Interviewer: A proline set within a helix marks this site on a bacterial EthD domain-containing protein.

The target sequence is: MIKVLSLLTRKDGISHEAFVRRLYEIHAPLALAVPGIRRYVQSHILDSLTRPDIPETDMAVDGIAELWYDDLDSFRHAAATPEMKTLTDDGALFIGRIKTYVIEEREIIPKNK

The starting minibinder, 78 residues long, is: SDADYRELRLSRAQFERIVAAARRRGAPPSLVDAAVSAFERWRADPGSRELVRALRFFFRWFRDKLGVEEVLPFLPPR

Predicted structure:
Amino acid sequence: MIKVLSLLTRKDGISHEAFVRRLYEIHAPLALAVPGIRRYVQSHILDSLTRPDIPETDMAVDGIAELWYDDLDSFRHAAATPEMKTLTDDGALFIGRIKTYVIEEREIIPKNK
Amino acid sequence: SDADYRELRLSRAQFERIVAAARRRGAPPSLVDAAVSAFERWRADPGSRELVRALRFFFRWFRDKLGVEEVLPFLPPR
Repeated sequence: MIKVLSLLTRKDGISHEAFVRRLYEIHAPLALAVPGIRRYVQSHILDSLTRPDIPETDMAVDGIAELWYDDLDSFRHAAATPEMKTLTDDGALFIGRIKTYVIEEREIIPKNK
Repeated sequence: SDADYRELRLSRAQFERIVAAARRRGAPPSLVDAAVSAFERWRADPGSRELVRALRFFFRWFRDKLGVEEVLPFLPPR
């Protein structure tokens, strides 16, 4: 199983609140039509913290999207569907910057059951 | 919920009425497109629990955000 993680920055002229509302209420449901998505989690940014010993990155992040697929082939298949195109085209209406990673997860402390 | 996976009995005519009502009430075009795609795929694979869940989710969205009453026969009671 792989995870595709995207760091999302809102377009100029869109408030953080409007970005989060669009992301959750309209954008997220579009993923339900995409074949092969095993799990989808959105992280909405509540606050940011600084460390005095490590400089901050210059990328502002308004949201984080995490989607799980069985493998890279499943992800590539999903990415080629018209349903994924609907999802990505919707994102382009309100996302101004995006950085996407393909991730192998390593669980250090298990989720509390 | 388990109610989201119960068998869906939905004709094309019923679905088209739901979509028409959603469009009249200002549904985002992207959500309508996703619902149409889920419906067409569900027609080809009526046993798909994921597609039934997707269709019921879109129907709840149309009910809760837009007041589309045409979806009510296909949703569990509130």

How do they meet?

Designer: That proline, target Pro29, lies against binder Leu31 from helix 2 and Phe57 and Phe58 from helix 3. Target Ile26, Leu30 and Leu32 extend the nonpolar surface, while its acidic Glu25, Glu83 and Asp90 make polar contacts. Every structure and binding verdict here comes from computation, not from measurement.

Interviewer: What happens with alanine in place of binder Ser30?

Designer: It is predicted to strengthen binding. The serine, in helix 2, touches target Leu30 and hydrogen-bonds to Asp90; alanine keeps only the Leu30 contact. A small, helix-favoring nonpolar residue may be worth more here than that bond. This candidate becomes the parent sequence, the base for further mutations.

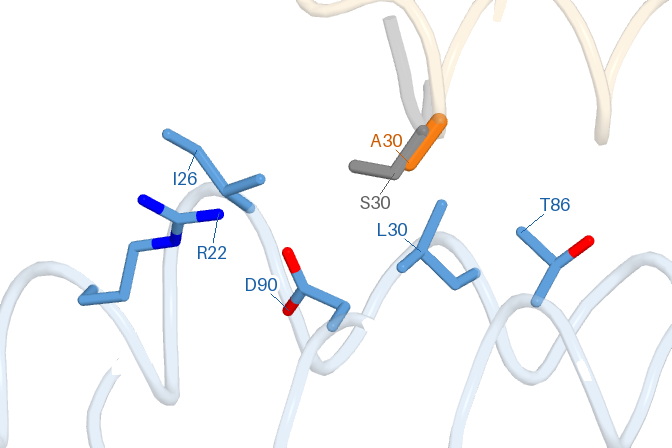
Alanine (orange) in place of binder Ser30 (gray), with target residues including Leu30 and Asp90 in blue. Each close-up shows one of several predicted models, with close polar atoms joined by dashes; only those that persist from model to model count as bonds in the text.

Interviewer: And leucine in place of binder Phe58?

Designer: Predicted binding weakens sharply. Phe58 rests against target Pro29, and with leucine no reliable bound arrangement emerges. Aromatic faces pair well with proline rings, which leucine probably cannot reproduce.

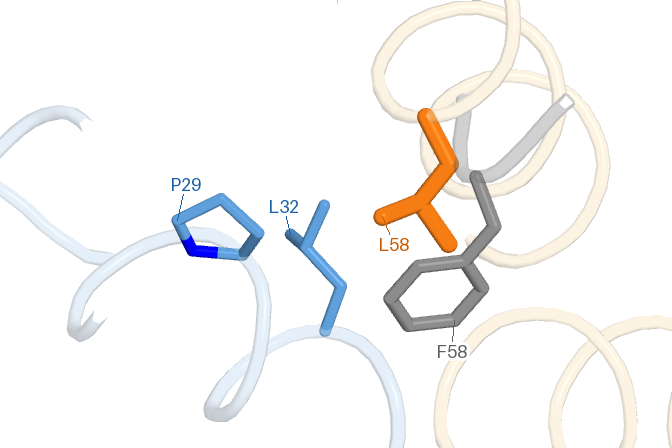
Leucine in place of binder Phe58, beside target Pro29 and Leu32.

Interviewer: What about phenylalanine in place of Lys65, in binder helix 3?

Designer: That is predicted to weaken binding greatly, leaving the binder's placement uncertain. Lys65 forms a salt bridge with target Glu25 in the starting design but only grazes it in the parent sequence, so the contacts explain little. A bulky nonpolar ring may suit that acidic neighbor poorly.

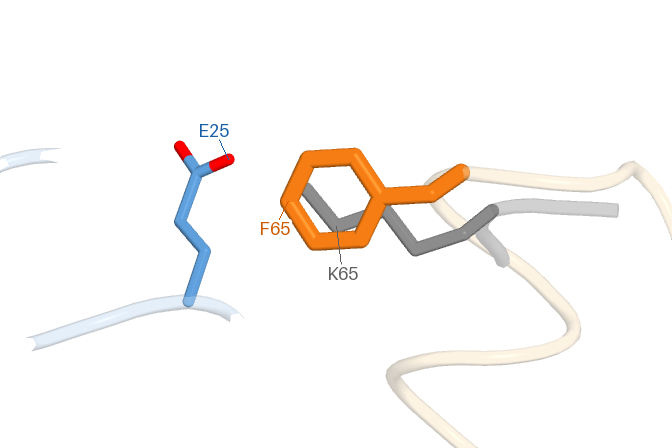
Phenylalanine in place of binder Lys65, near target Glu25.

Interviewer: How does tyrosine in place of binder Ala34 fare?

Designer: Much weaker binding is predicted, with no dependable pose. This helix 2 alanine sits against target Leu30, plausibly in a space too tight for a ring.

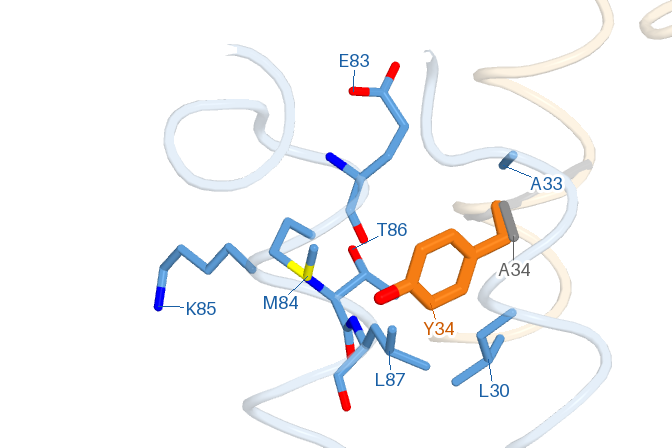
Tyrosine in place of binder Ala34, overlaid on the parent pose near target Leu30, Ala33, Glu83 and Thr86.

Interviewer: And phenylalanine in place of Ser37, along the same helix?

Designer: This mutation is predicted to strengthen binding. Serine hydrogen-bonds to target Glu83, whereas the ring lies against both Pro82 and Glu83, probably burying more surface. Elsewhere, binder Phe58 gains contact with target Leu32, and binder Arg41 loses its hydrogen bond to the backbone of target Ala33. The parent sequence now carries Ala30 and Phe37.

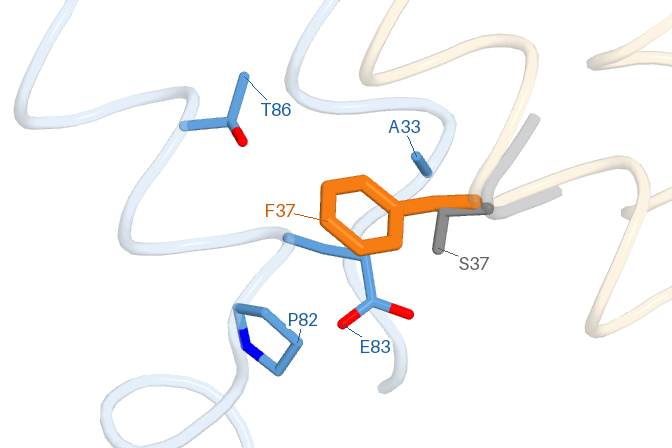
Phenylalanine in place of binder Ser37, with target Ala33, Pro82, Glu83 and Thr86.

Interviewer: What does histidine in place of binder Trp61 do?

Designer: It is expected to weaken binding substantially. From helix 3, tryptophan donates a hydrogen bond to the backbone of target Glu25. Histidine hardly meets that residue, suggesting that its smaller ring lacks the reach.

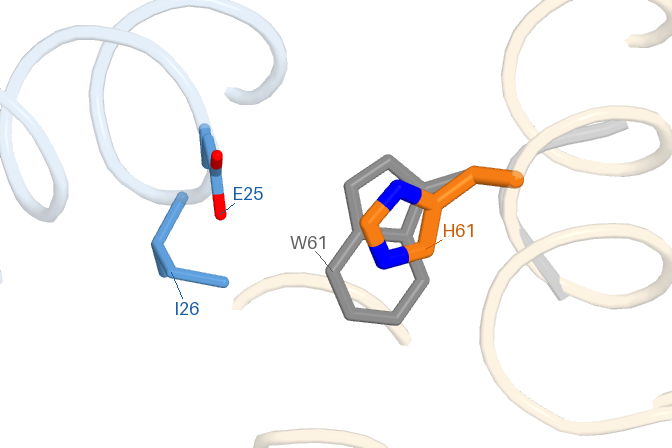
Histidine in place of binder Trp61, beside target Glu25 and Ile26.

Interviewer: And leucine in place of binder Phe57?

Designer: Modelled binding weakens greatly. Phenylalanine spans target Pro29 and Leu32, while leucine retains only Leu32. Being nonpolar seems insufficient without a shape that also covers the proline.

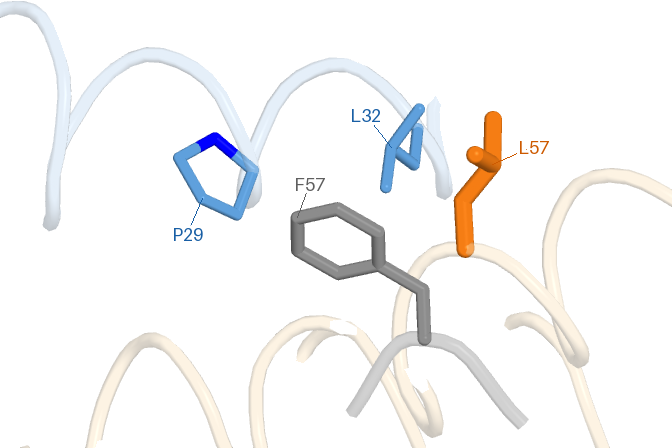
Leucine in place of binder Phe57, with target Pro29 and Leu32.

Interviewer: What about glutamate in place of Arg23, in binder helix 1?

Designer: Predicted binding is essentially unchanged. Neither residue has a lasting contact with the target, which probably explains why reversing the charge matters so little. The parent sequence keeps arginine.

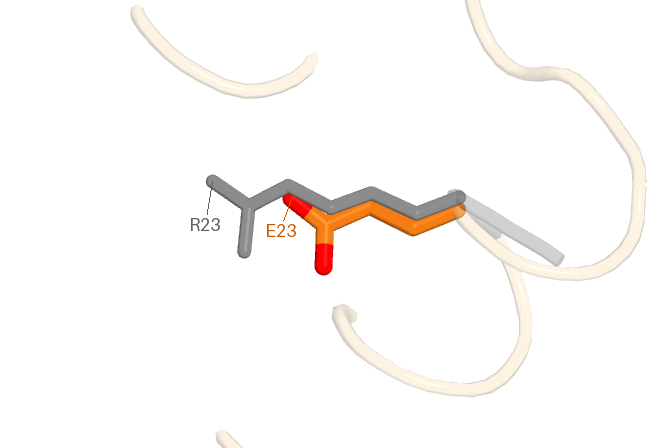
Glutamate in place of binder Arg23, with no target residue close enough to draw.

Interviewer: And lysine in place of binder Arg43?

Designer: Binding is expected to stay about level. Although this position belongs to helix 2, neither side chain steadily engages the target. The mutation is not carried forward.

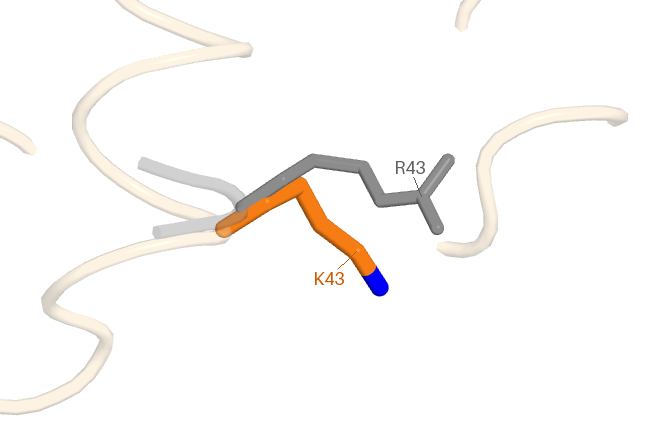
Lysine in place of binder Arg43, with no target residue within drawing range.

Interviewer: How about methionine in place of binder Arg41?

Designer: It is predicted to weaken binding severely. In the current parent sequence, this helix 2 arginine touches target Pro35 and forms a salt bridge with Glu83. The candidate has no settled pose, possibly because methionine offers nonpolar length without the positive charge.

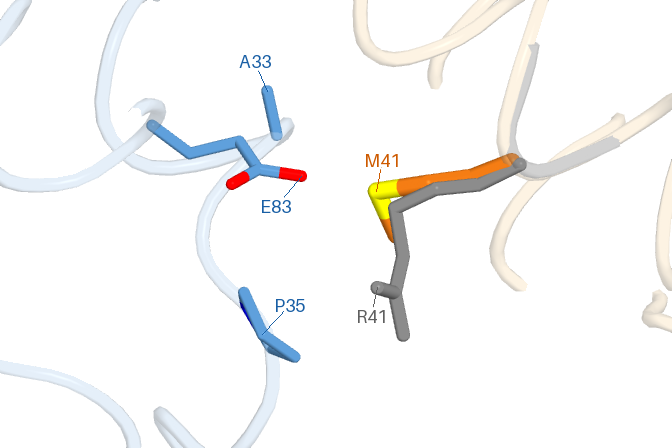
Methionine in place of binder Arg41, overlaid on the parent pose near target Ala33, Pro35 and Glu83.

Interviewer: What comes of proline in place of binder Leu31?

Designer: Computed binding weakens sharply, and the binder cannot be placed with confidence. Leucine nestles among target Ile26, Pro29 and Leu30. Proline probably fills that space poorly and, lacking a backbone amide hydrogen, may also disturb helix 2.

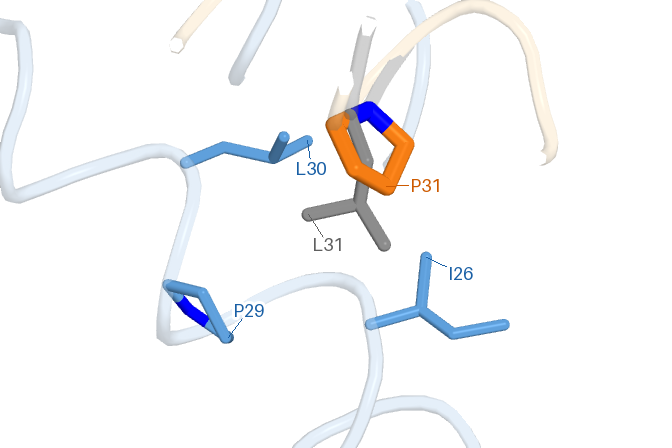
Proline in place of binder Leu31, beside target Ile26, Pro29 and Leu30.

Interviewer: And methionine in place of binder Ala34?

Designer: That is predicted to weaken binding, though less than tyrosine does. Methionine keeps the contact with target Leu30 and reaches target Ala33, Glu83 and Thr86. Meanwhile, binder Leu31 loses target Pro29, and binder Phe58 trades target Leu32 for Ala33. The added bulk appears to make new contacts at the expense of the surrounding fit.

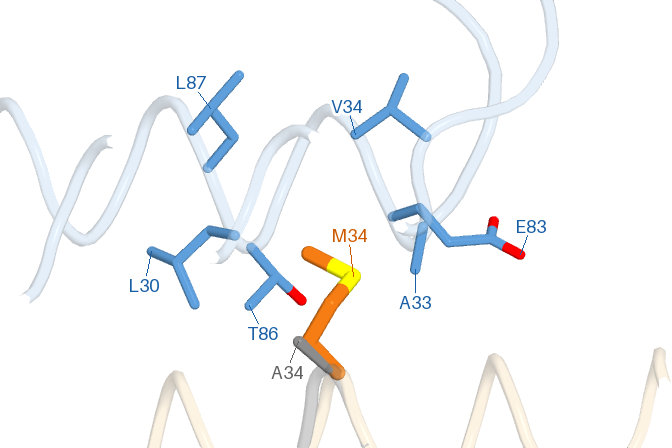
Methionine in place of binder Ala34, with target Leu30, Ala33, Glu83 and Thr86.

Interviewer: What about leucine in place of binder Ala30?

Designer: The prediction is far weaker binding, without a trustworthy pose. Alanine fits against target Leu30, and since serine also does better than leucine, small size seems to matter more here than hydrophobicity.

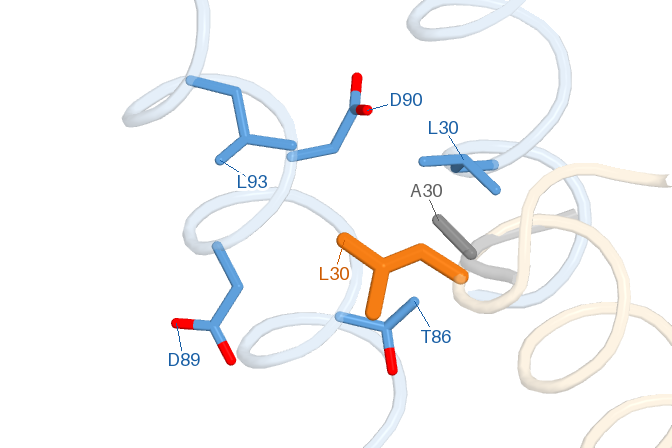
Leucine in place of binder Ala30, near target Leu30, Thr86, Asp90 and Leu93.

Interviewer: How does threonine in place of Asp33, in binder helix 2, turn out?

Designer: It is predicted to weaken binding greatly. Aspartate only brushes target Thr86, and threonine instead contacts target Ala33. However, binder Ala54 and Phe58 both lose contact with target Leu32, suggesting a shift in how helix 3 sits.

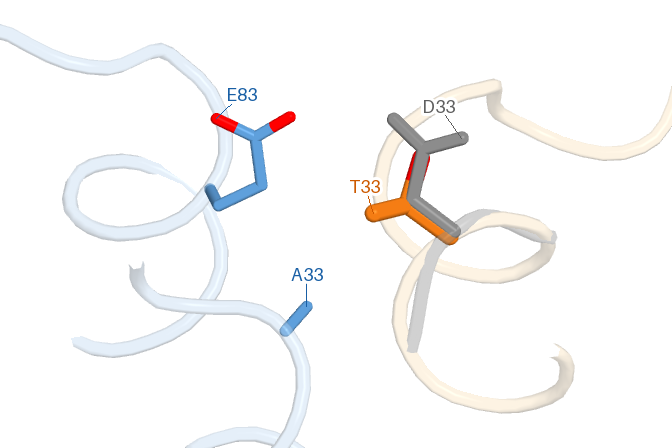
Threonine in place of binder Asp33, with the parent overlaid on the new pose near target Ala33 and Glu83.

Interviewer: And serine in place of that same Asp33?

Designer: Again, predicted binding weakens steeply. Serine makes no persistent target contact, and the same contacts with target Leu32 disappear. Serine is unbranched, so threonine's branching cannot account for both results. Aspartate may help position the binder indirectly, but its own contacts do not show how.

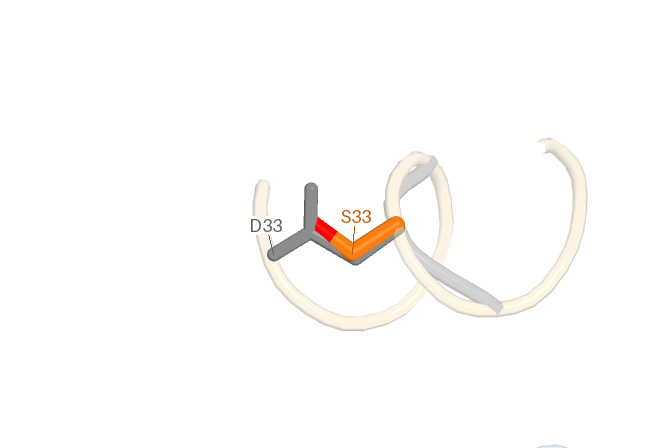
Serine in place of binder Asp33, with the parent overlaid on the new pose and no target residue close enough to draw.

Interviewer: What happens with asparagine in place of binder Phe37?

Designer: Binding is expected to weaken greatly, and no convincing complex emerges. The mutation removes the ring lying against target Pro82 and Glu83. Both asparagine and serine trail phenylalanine, so this patch seems to prefer a broad nonpolar face to a small polar group.

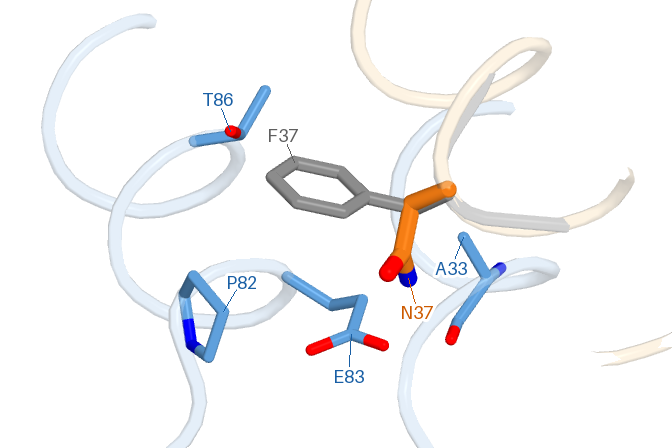
Asparagine in place of binder Phe37, overlaid on the parent pose near target Pro82 and Glu83.

Interviewer: And histidine in place of binder Leu31?

Designer: This is predicted to weaken binding by a wide margin. Histidine still touches target Ile26 and Leu30 and adds a hydrogen bond to the Ile26 backbone, but loses Pro29. Binder Pro28 also loses target Ile26, binder Phe58 loses target Leu32, and binder Trp61 loses its bond to the target Glu25 backbone. Together with the proline result, this suggests that leucine's shape helps seat the wider interface.

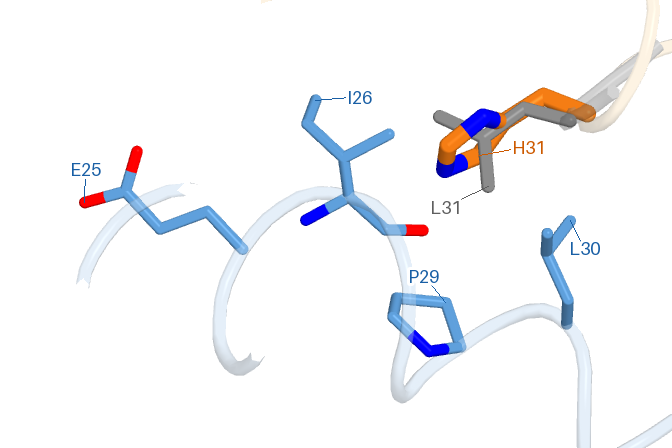
Histidine in place of binder Leu31, with target Glu25, Ile26, Pro29 and Leu30.

Interviewer: Which candidate is best overall?

Designer: The one with alanine in place of Ser30 and phenylalanine in place of Ser37. It is predicted to bind far more strongly than the starting design, with a confidently modelled interface.

Its sequence is: SDADYRELRLSRAQFERIVAAARRRGAPPALVDAAVFAFERWRADPGSRELVRALRFFFRWFRDKLGVEEVLPFLPPR

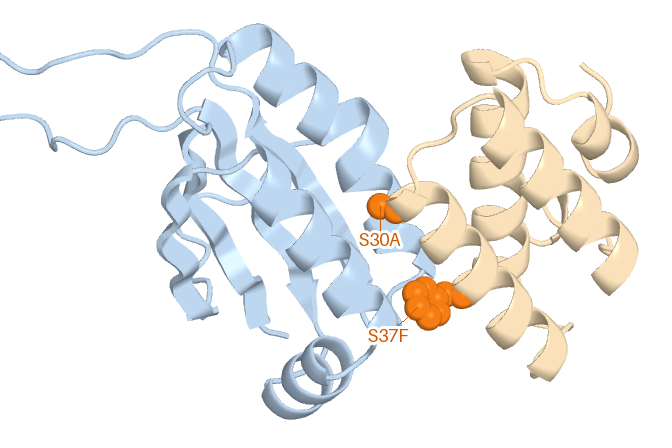
The whole final complex, with the target pale blue, the binder pale orange, and binder Ala30 and Phe37 as orange spheres.

Interviewer: So what does this target want from a binder?

Designer: The predictions favor close nonpolar cover around target Pro29, supplied by binder Leu31 and the aromatic rings of Phe57 and Phe58. They favor another ring at binder position 37, against target Pro82 and Glu83, and small alanines at binder positions 30 and 34, against target Leu30. The preferred polar contacts run from binder Trp61 to the target Glu25 backbone and from binder Arg41 to target Glu83. Binder Asp33 and Lys65 are worth retaining despite their faint contacts.

The predictions disfavor enlarging those alanines, shrinking the aromatics, removing the charge at binder position 41, or putting proline or histidine at position 31. An extra contact or hydrogen bond appears to be a poor trade when it unsettles the packing around target Pro29 and Leu32.